# Nanobody interface with an Acetobacteraceae aryl-sulfate sulfotransferase

Target, aryl-sulfate sulfotransferase from Acetobacteraceae bacterium (possibly a single domain): MPFSKKKGGNASHLQKRSLSISGHATSIALEKEFWDILESAAQRKKIALSKFISNIDSHQREGRPLTSTLRLKALEEAFLSANKHTSLGKYES

Starting nanobody, numbered sequentially along the chain: QVQLVESGGGLVQAGGSLRLSCAASGSLSHVISIGWYRQAPGKQRELVAAIFVGGIIAYADSVKGRFTLSRDNAKNTVYLQMNSLKPEDTAVYYCNVQKKTDYWGQGTQVTVSS

Co-folded model of the target and the binder:
Amino acid sequence: MPFSKKKGGNASHLQKRSLSISGHATSIALEKEFWDILESAAQRKKIALSKFISNIDSHQREGRPLTSTLRLKALEEAFLSANKHTSLGKYES
Amino acid sequence: QVQLVESGGGLVQAGGSLRLSCAASGSLSHVISIGWYRQAPGKQRELVAAIFVGGIIAYADSVKGRFTLSRDNAKNTVYLQMNSLKPEDTAVYYCNVQKKTDYWGQGTQVTVSS
Repeated sequence: MPFSKKKGGNASHLQKRSLSISGHATSIALEKEFWDILESAAQRKKIALSKFISNIDSHQREGRPLTSTLRLKALEEAFLSANKHTSLGKYES
Repeated sequence: QVQLVESGGGLVQAGGSLRLSCAASGSLSHVISIGWYRQAPGKQRELVAAIFVGGIIAYADSVKGRFTLSRDNAKNTVYLQMNSLKPEDTAVYYCNVQKKTDYWGQGTQVTVSS
């Protein structure tokens, strides 16, 4: 194996945060880059990150882990950010 | 801090190929996206191709099938292979890395003559 035993050093690793989600302390683990995207999105909406995530969680229903939904939301926000550099993004309706 | 240096631009005849390189100094850990934008005179800058967090690659419709984005993590370098070039691909091509903030190269000119 050409890779060293430190494979986590070349890739993103999970960061745990405890957040109050709908009045309950919830432990969420996401890679740093996903946290950065979600934080930026919450900041643009001028709301706390825990509120932003609570809104996402309340529109998510049974059968999907919150972390999967948050990664998808973060990807959507990253696409929107990339298209803002074109000033013609259709995603911001 | 990330600094980006593009290379590989130039003059090429229609139907030809070029390979752009973007070498990064600094850490590319935790990158949200890394890729290429272009701006032709009198036009707005547009996304050409980018690798997003999770490994998803997106291409502009106008370049799909002709351009290929790749990344060499060991060299901190991103490549844009441009094949079947057309005059409308003429533009300044910019490398972009998005982390918490955006980092941009100074651009490299690509000119496709008919």

All structures and binding changes here were predicted by computation, and none was measured.

## CDR2 and the CDR3 edge

The first candidate, Phe52→Leu + Asp102→Gly, was far inferior by the score. The binder's Phe52 had covered target Ala78, Phe79 and Ala82, and its Asp102 had hydrogen-bonded to target His85. The candidate could not be placed reliably, perhaps because both contacts were weakened at once.

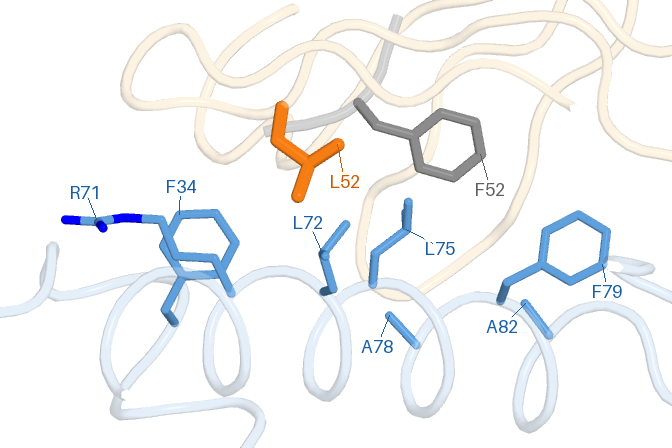
Phe52→Leu near target Ala78, Phe79 and Ala82, with the old side chain gray, the new one orange and target residues blue. Dashes in these pictures mark polar contacts in a single prediction; the text goes by what most predictions agree on, which may be fewer bonds.

Phe52→Leu + Val53→Leu was predicted to be deleterious. The nanobody docked differently: Leu52 met target Glu76 and Phe79, while residue 53 left target Glu33 and Phe34 for Leu72. The flat ring at 52 may have helped hold the original orientation.

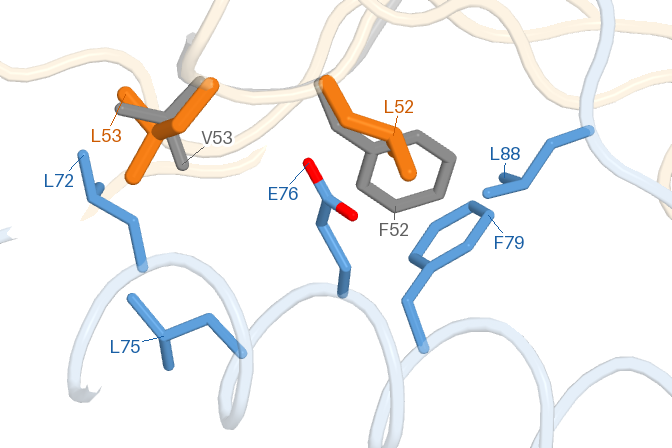
Phe52→Leu + Val53→Leu near target Leu72, Glu76 and Phe79, with the old binder laid onto the new pose.

Gly54→Phe + Gln98→Leu was predicted to be strongly deleterious, and no dependable pose emerged. The binder's Gly54 had made no stable contact, but Gln98 had hydrogen-bonded to target Ser81, which a leucine side chain cannot do.

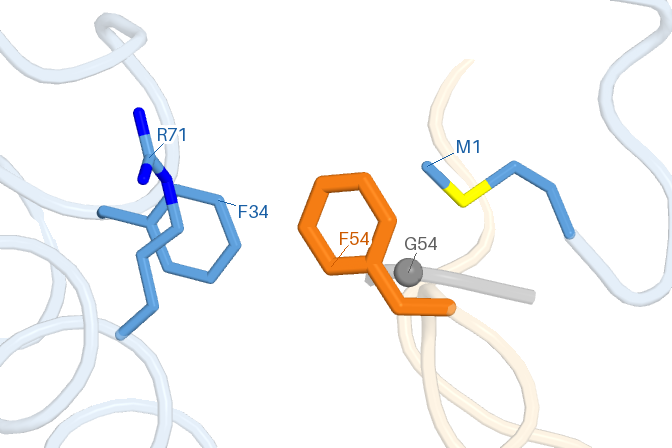
Gly54→Phe near target Phe34 and Arg71.

Ile56→Val + Asp102→Glu was superior by the score and became the parent sequence. In CDR2, Val56 settled against target Phe79, which isoleucine had only grazed. In CDR3, the longer Glu102 kept the hydrogen bond to target His85, although the binder's Gln98 lost its bond to Ser81. Either replacement could have supplied the gain.

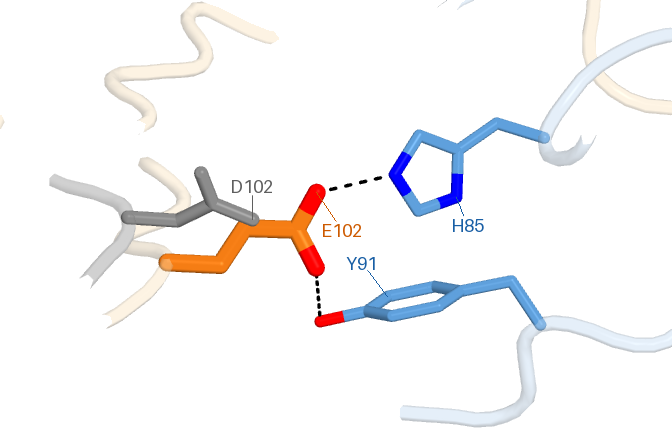
Asp102→Glu near target His85 and Tyr91.

Val56→Ile + Glu102→Asn proved far inferior by the score and lacked a reliable pose. Val56 had touched target Phe79, and Glu102 had bonded to His85. This candidate differed from the starting nanobody only by Asn in place of Asp at 102, suggesting that an acid suited the target histidine better than the matching amide.

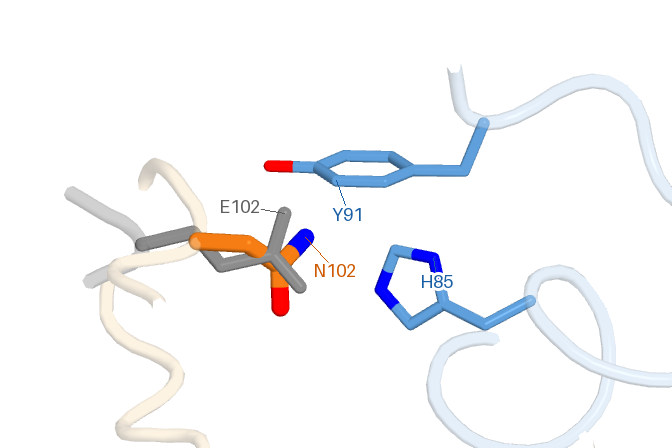
Glu102→Asn near target His85 and Tyr91, laid onto the parent's pose.

## The loops against the target helices

Val53→Leu + Gly55→Asp was predicted to be beneficial, and both replacements were carried forward. Leu53 retained target Glu33 and Phe34 and also reached Ala74 and Leu75, apparently bridging the helices with its longer nonpolar side chain. Residue 55 made no lasting contact before or after, though an indirect contribution remained possible. As the pose shifted, the binder's Ile32 and Tyr37 gained packing against target Ala78 and Ala82, respectively, while Val56 left Phe79.

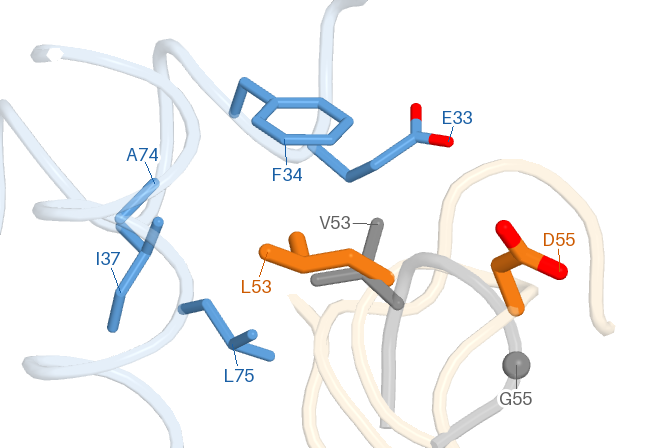
Val53→Leu + Gly55→Asp near target Glu33, Phe34, Ala74 and Leu75.

For Ala58→Arg + Lys100→Ser, the prediction was strongly deleterious, with no trustworthy placement. The binder's Ala58 had brushed target Phe79, and Lys100 had rested against target Asp36. Arginine may have crowded the former site, while serine removed a long, positive side chain from beside an acid.

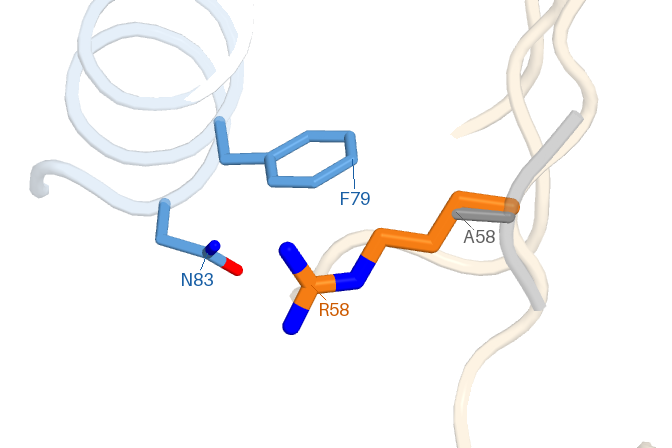
Ala58→Arg near target Phe79 and Asn83, laid onto the parent's pose.

Val31→Ile + Phe52→Glu was far inferior by the score, and its docking was uncertain. The binder's Val31 had only skimmed target Glu33, whereas Phe52 had covered Leu75, Ala78, Phe79 and Ala82. Burying a charge against that nonpolar patch was the likelier problem.

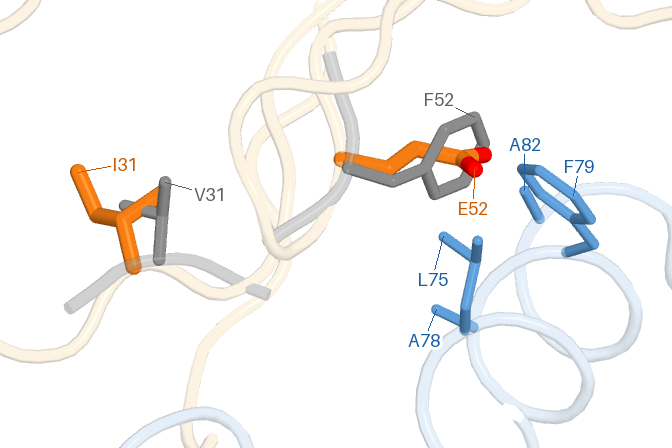
Phe52→Glu + Val31→Ile, with target Leu75, Ala78, Phe79 and Ala82, laid onto the parent's pose.

Ile32→Trp + Leu53→Asp was predicted to be highly deleterious and yielded no credible complex. Ile32, in CDR1, had fitted against target Asp36, Ile37 and Ala78, where tryptophan may have been too large. Asp53 would have brought a negative charge to the spot leucine had filled beside target Glu33, Phe34, Ala74 and Leu75.

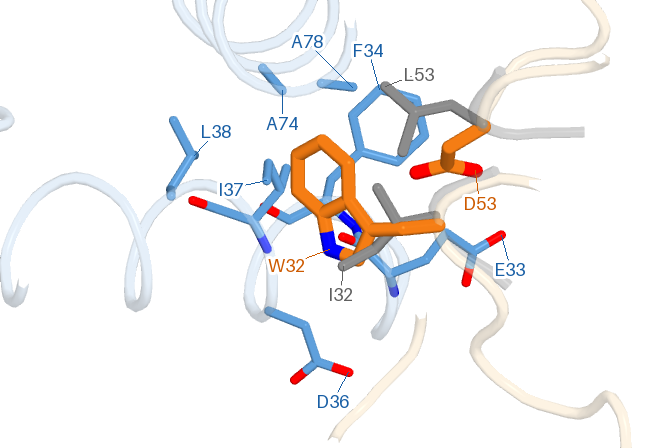
Ile32→Trp + Leu53→Asp near target Glu33, Phe34, Ile37 and Ala78, laid onto the parent's pose.

Ile32→Leu + Lys100→Arg came out far inferior by the score, without a dependable pose. Both replacements preserved the chemistry facing target Asp36, Ile37 and Ala78. Side-chain shape may have mattered, but the contacts did not explain so large a drop.

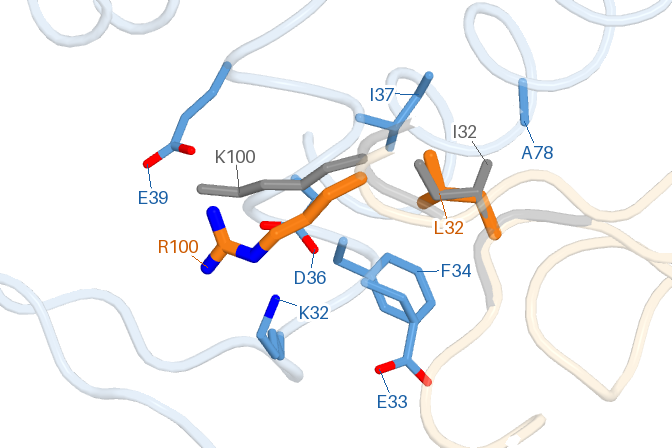
Ile32→Leu + Lys100→Arg near target Asp36, Ile37 and Ala78, laid onto the parent's pose.

## CDR1 and its neighbors

Ser33→Leu + Gln98→Lys was predicted to be neutral, so the parent sequence stayed. The binder's Leu33 touched target Ala82, where serine had made no steady contact, and Lys98 hydrogen-bonded to target Ser81, which glutamine had only grazed. The added contacts brought no net predicted gain.

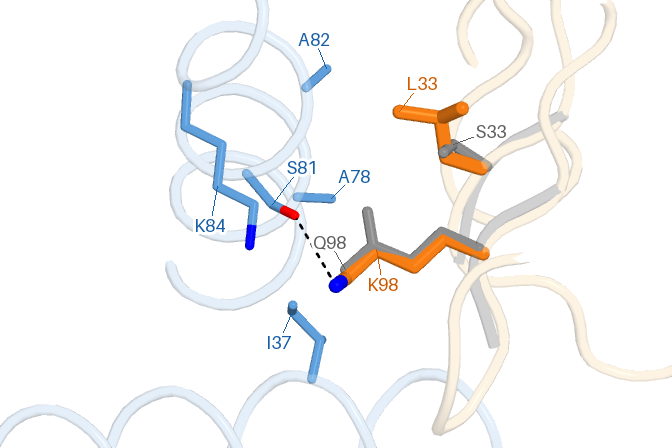
Gln98→Lys + Ser33→Leu near target Ser81 and Ala82, with the old binder laid onto the new pose.

His30→Met + Phe52→Leu was far inferior by the score. The binder's His30 had lain against target Lys32 and Glu33, hydrogen-bonding to the latter, but methionine held neither. In a different pose, Leu52 traded target Leu75, Ala78 and Ala82 for Glu76 while keeping Phe79. The same contacts had appeared with Leu52 earlier, again suggesting that phenylalanine set the orientation.

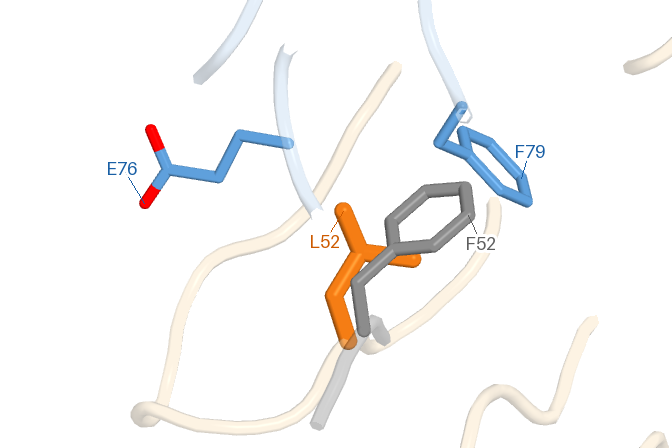
Phe52→Leu near target Glu76 and Phe79, with the old binder laid onto the new pose.

Ile32→Ala + Leu53→Phe was predicted to be deleterious. The small Ala32 kept target Ile37 but lost Asp36 and Ala78, while Phe53 added Ile37 and Ala78 to leucine's contacts. The pose shifted, bringing the binder's Val56 back to target Phe79 and moving His30 off target Lys32 into a hydrogen bond with His13. The ring's wider reach apparently did not make up for the other changes.

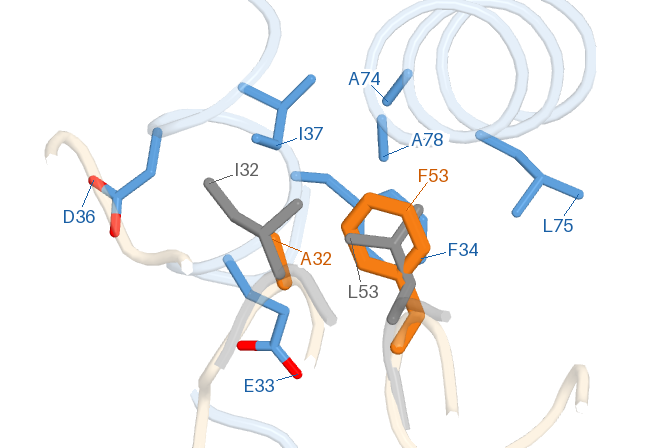
Leu53→Phe + Ile32→Ala near target Phe34, Asp36, Ile37 and Ala78.

Leu53→Ile + Gln98→Glu was far inferior by the score and could not be docked with confidence. Isoleucine branches nearer the backbone and may have fitted poorly among target Glu33, Phe34, Ala74 and Leu75. The other replacement added a charge where the binder's Gln98 had been in light contact with target Ser81.

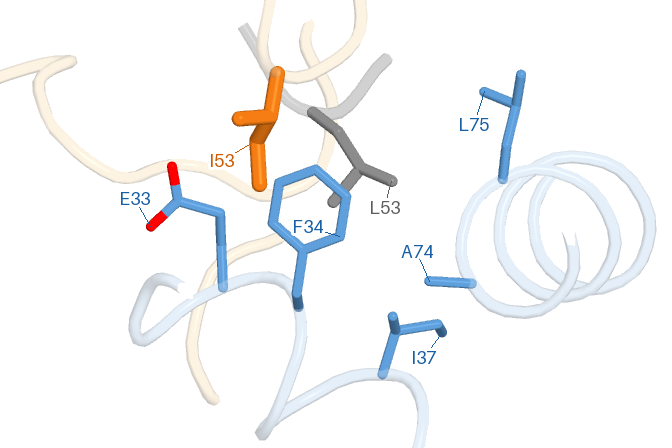
Leu53→Ile near target Phe34, Ala74 and Leu75, laid onto the parent's pose.

Leu53→Val + Gln98→Leu was predicted to be strongly deleterious. Val53 held target Glu33 and Phe34 but fell short of Ala74 and Leu75, while Leu98, like glutamine, only brushed Ser81. In the shifted pose, the binder's Ile32 lost target Ala78 and Val56 regained Phe79. This largely reversed the packing gained with Leu53, supporting a need for reach there, though Leu98 may have shared the cost.

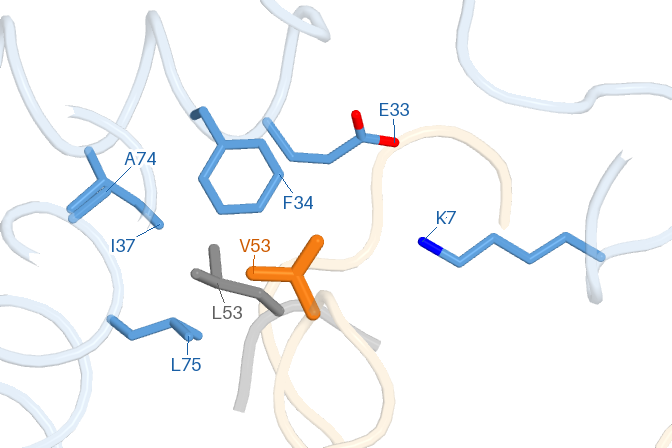
Leu53→Val near target Glu33, Phe34, Ala74 and Leu75.

## Around target Ala78, His85 and Phe34

Ser33→Asn + Asn96→Phe was superior by the score and became the new parent sequence. Neither binder position had held a steady contact. Asn33 now lay against target Ala78 and hydrogen-bonded to its backbone, while Phe96 in CDR3 met target His85, offering a ring to a ring. The binder's Ile32 also gained target Glu33 and Leu53 gained Ala78, although Tyr37 lost its packing against Ala82. The two replacements were not tested separately.

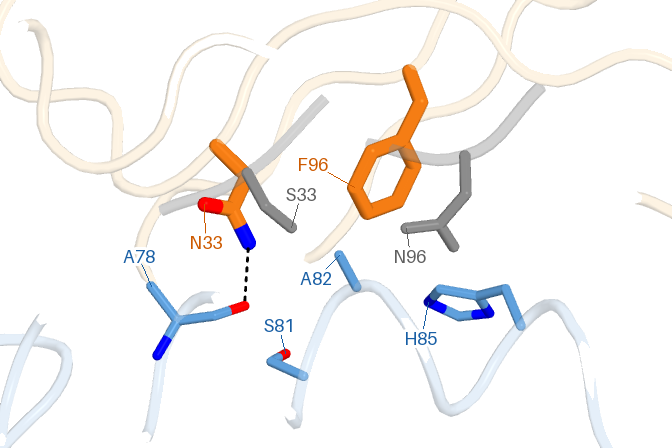
Ser33→Asn + Asn96→Phe near target Ala78 and His85.

Ile32→Arg + Asn33→Tyr was predicted to be severely deleterious, leaving no reliable pose. Ile32 had nestled among target Glu33, Asp36, Ile37 and Ala78, with Asn33 bonded to the Ala78 backbone. The nearby acids might have suited arginine, but both new side chains were plausibly too bulky.

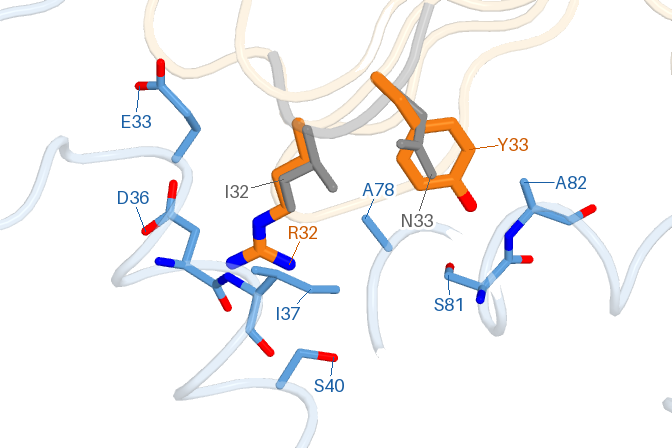
Ile32→Arg + Asn33→Tyr near target Asp36, Ile37 and Ala78, laid onto the parent's pose.

Gly54→Gln + Glu102→His was inferior by the score. Gln54 added packing and a hydrogen bond to target Glu33, and His102 preserved both kinds of contact that glutamate had made with target His85. The binder's Asn33 no longer packed against target Ala78. Losing the acid at 102 may have mattered, but the contacts alone did not account for the decline.

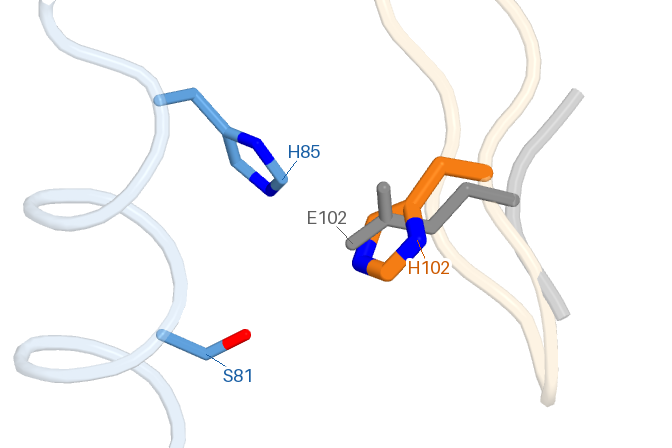
Glu102→His near target Ser81 and His85.

Ser29→Asp + Gly54→Leu was level with the parent sequence by the score and was not kept. The binder's residue 29 stayed out of steady contact, while Leu54 reached target Phe34 and Leu75. That gain may have been offset as the binder's Asn33 and Leu53 both lost target Ala78, including the backbone hydrogen bond.

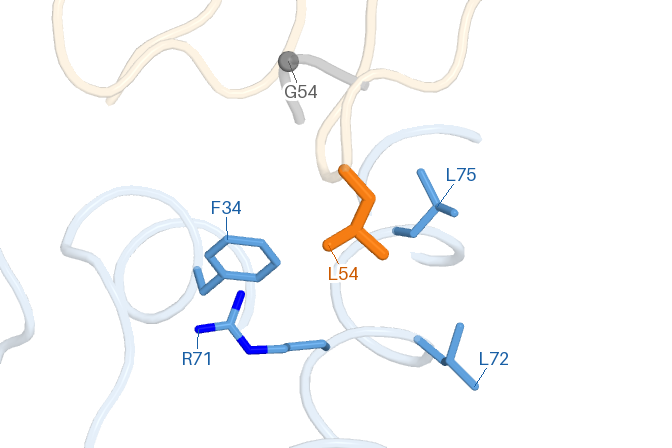
Gly54→Leu near target Phe34 and Leu75, with the old binder laid onto the new pose.

## What the target favors

The best design carried Ser33→Asn + Val53→Leu + Gly55→Asp + Ile56→Val + Asn96→Phe + Asp102→Glu. It was far superior to the starting nanobody by the score, with a confidently predicted interface.

Final sequence: QVQLVESGGGLVQAGGSLRLSCAASGSLSHVINIGWYRQAPGKQRELVAAIFLGDVIAYADSVKGRFTLSRDNAKNTVYLQMNSLKPEDTAVYYCFVQKKTEYWGQGTQVTVSS

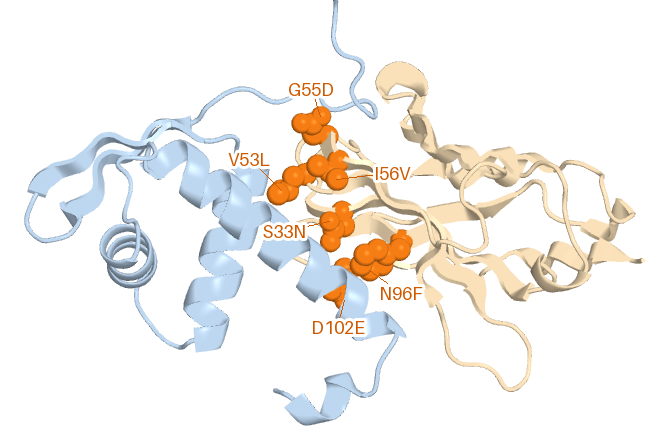
The final complex, with the target pale blue, the binder pale orange and side chains that differ from the start as orange spheres.

The predictions favored a closely fitted nonpolar center: the binder's aromatic Phe52 over target Leu75, Ala78, Phe79 and Ala82, Leu53 reaching from Phe34 to Ala74 and Leu75, and the medium-sized Ile32 against Ile37 and Ala78. The small Val56 bordered this patch at target Leu75.

Around that center, they favored hydrogen-bonding side chains: binder His30 to target Glu33, Asn33 and Tyr37 to the backbones of Ala78 and Ala82, and Gln98 to Ser81, where lysine also appeared tolerable. The binder's Lys100 lay beside target Asp36. Target His85 was best served by the acidic Glu102 together with the aromatic Tyr37, Phe96 and Trp104.

Because replacements came in pairs, most single-position preferences remain inferences. The predictions disfavored candidates that replaced Phe52 or Ile32, put an acid or a β-branched residue in place of Leu53, or removed the acid at 102. Extra contacts from binder position 54 brought no predicted gain in candidates that also loosened the hold on target Ala78.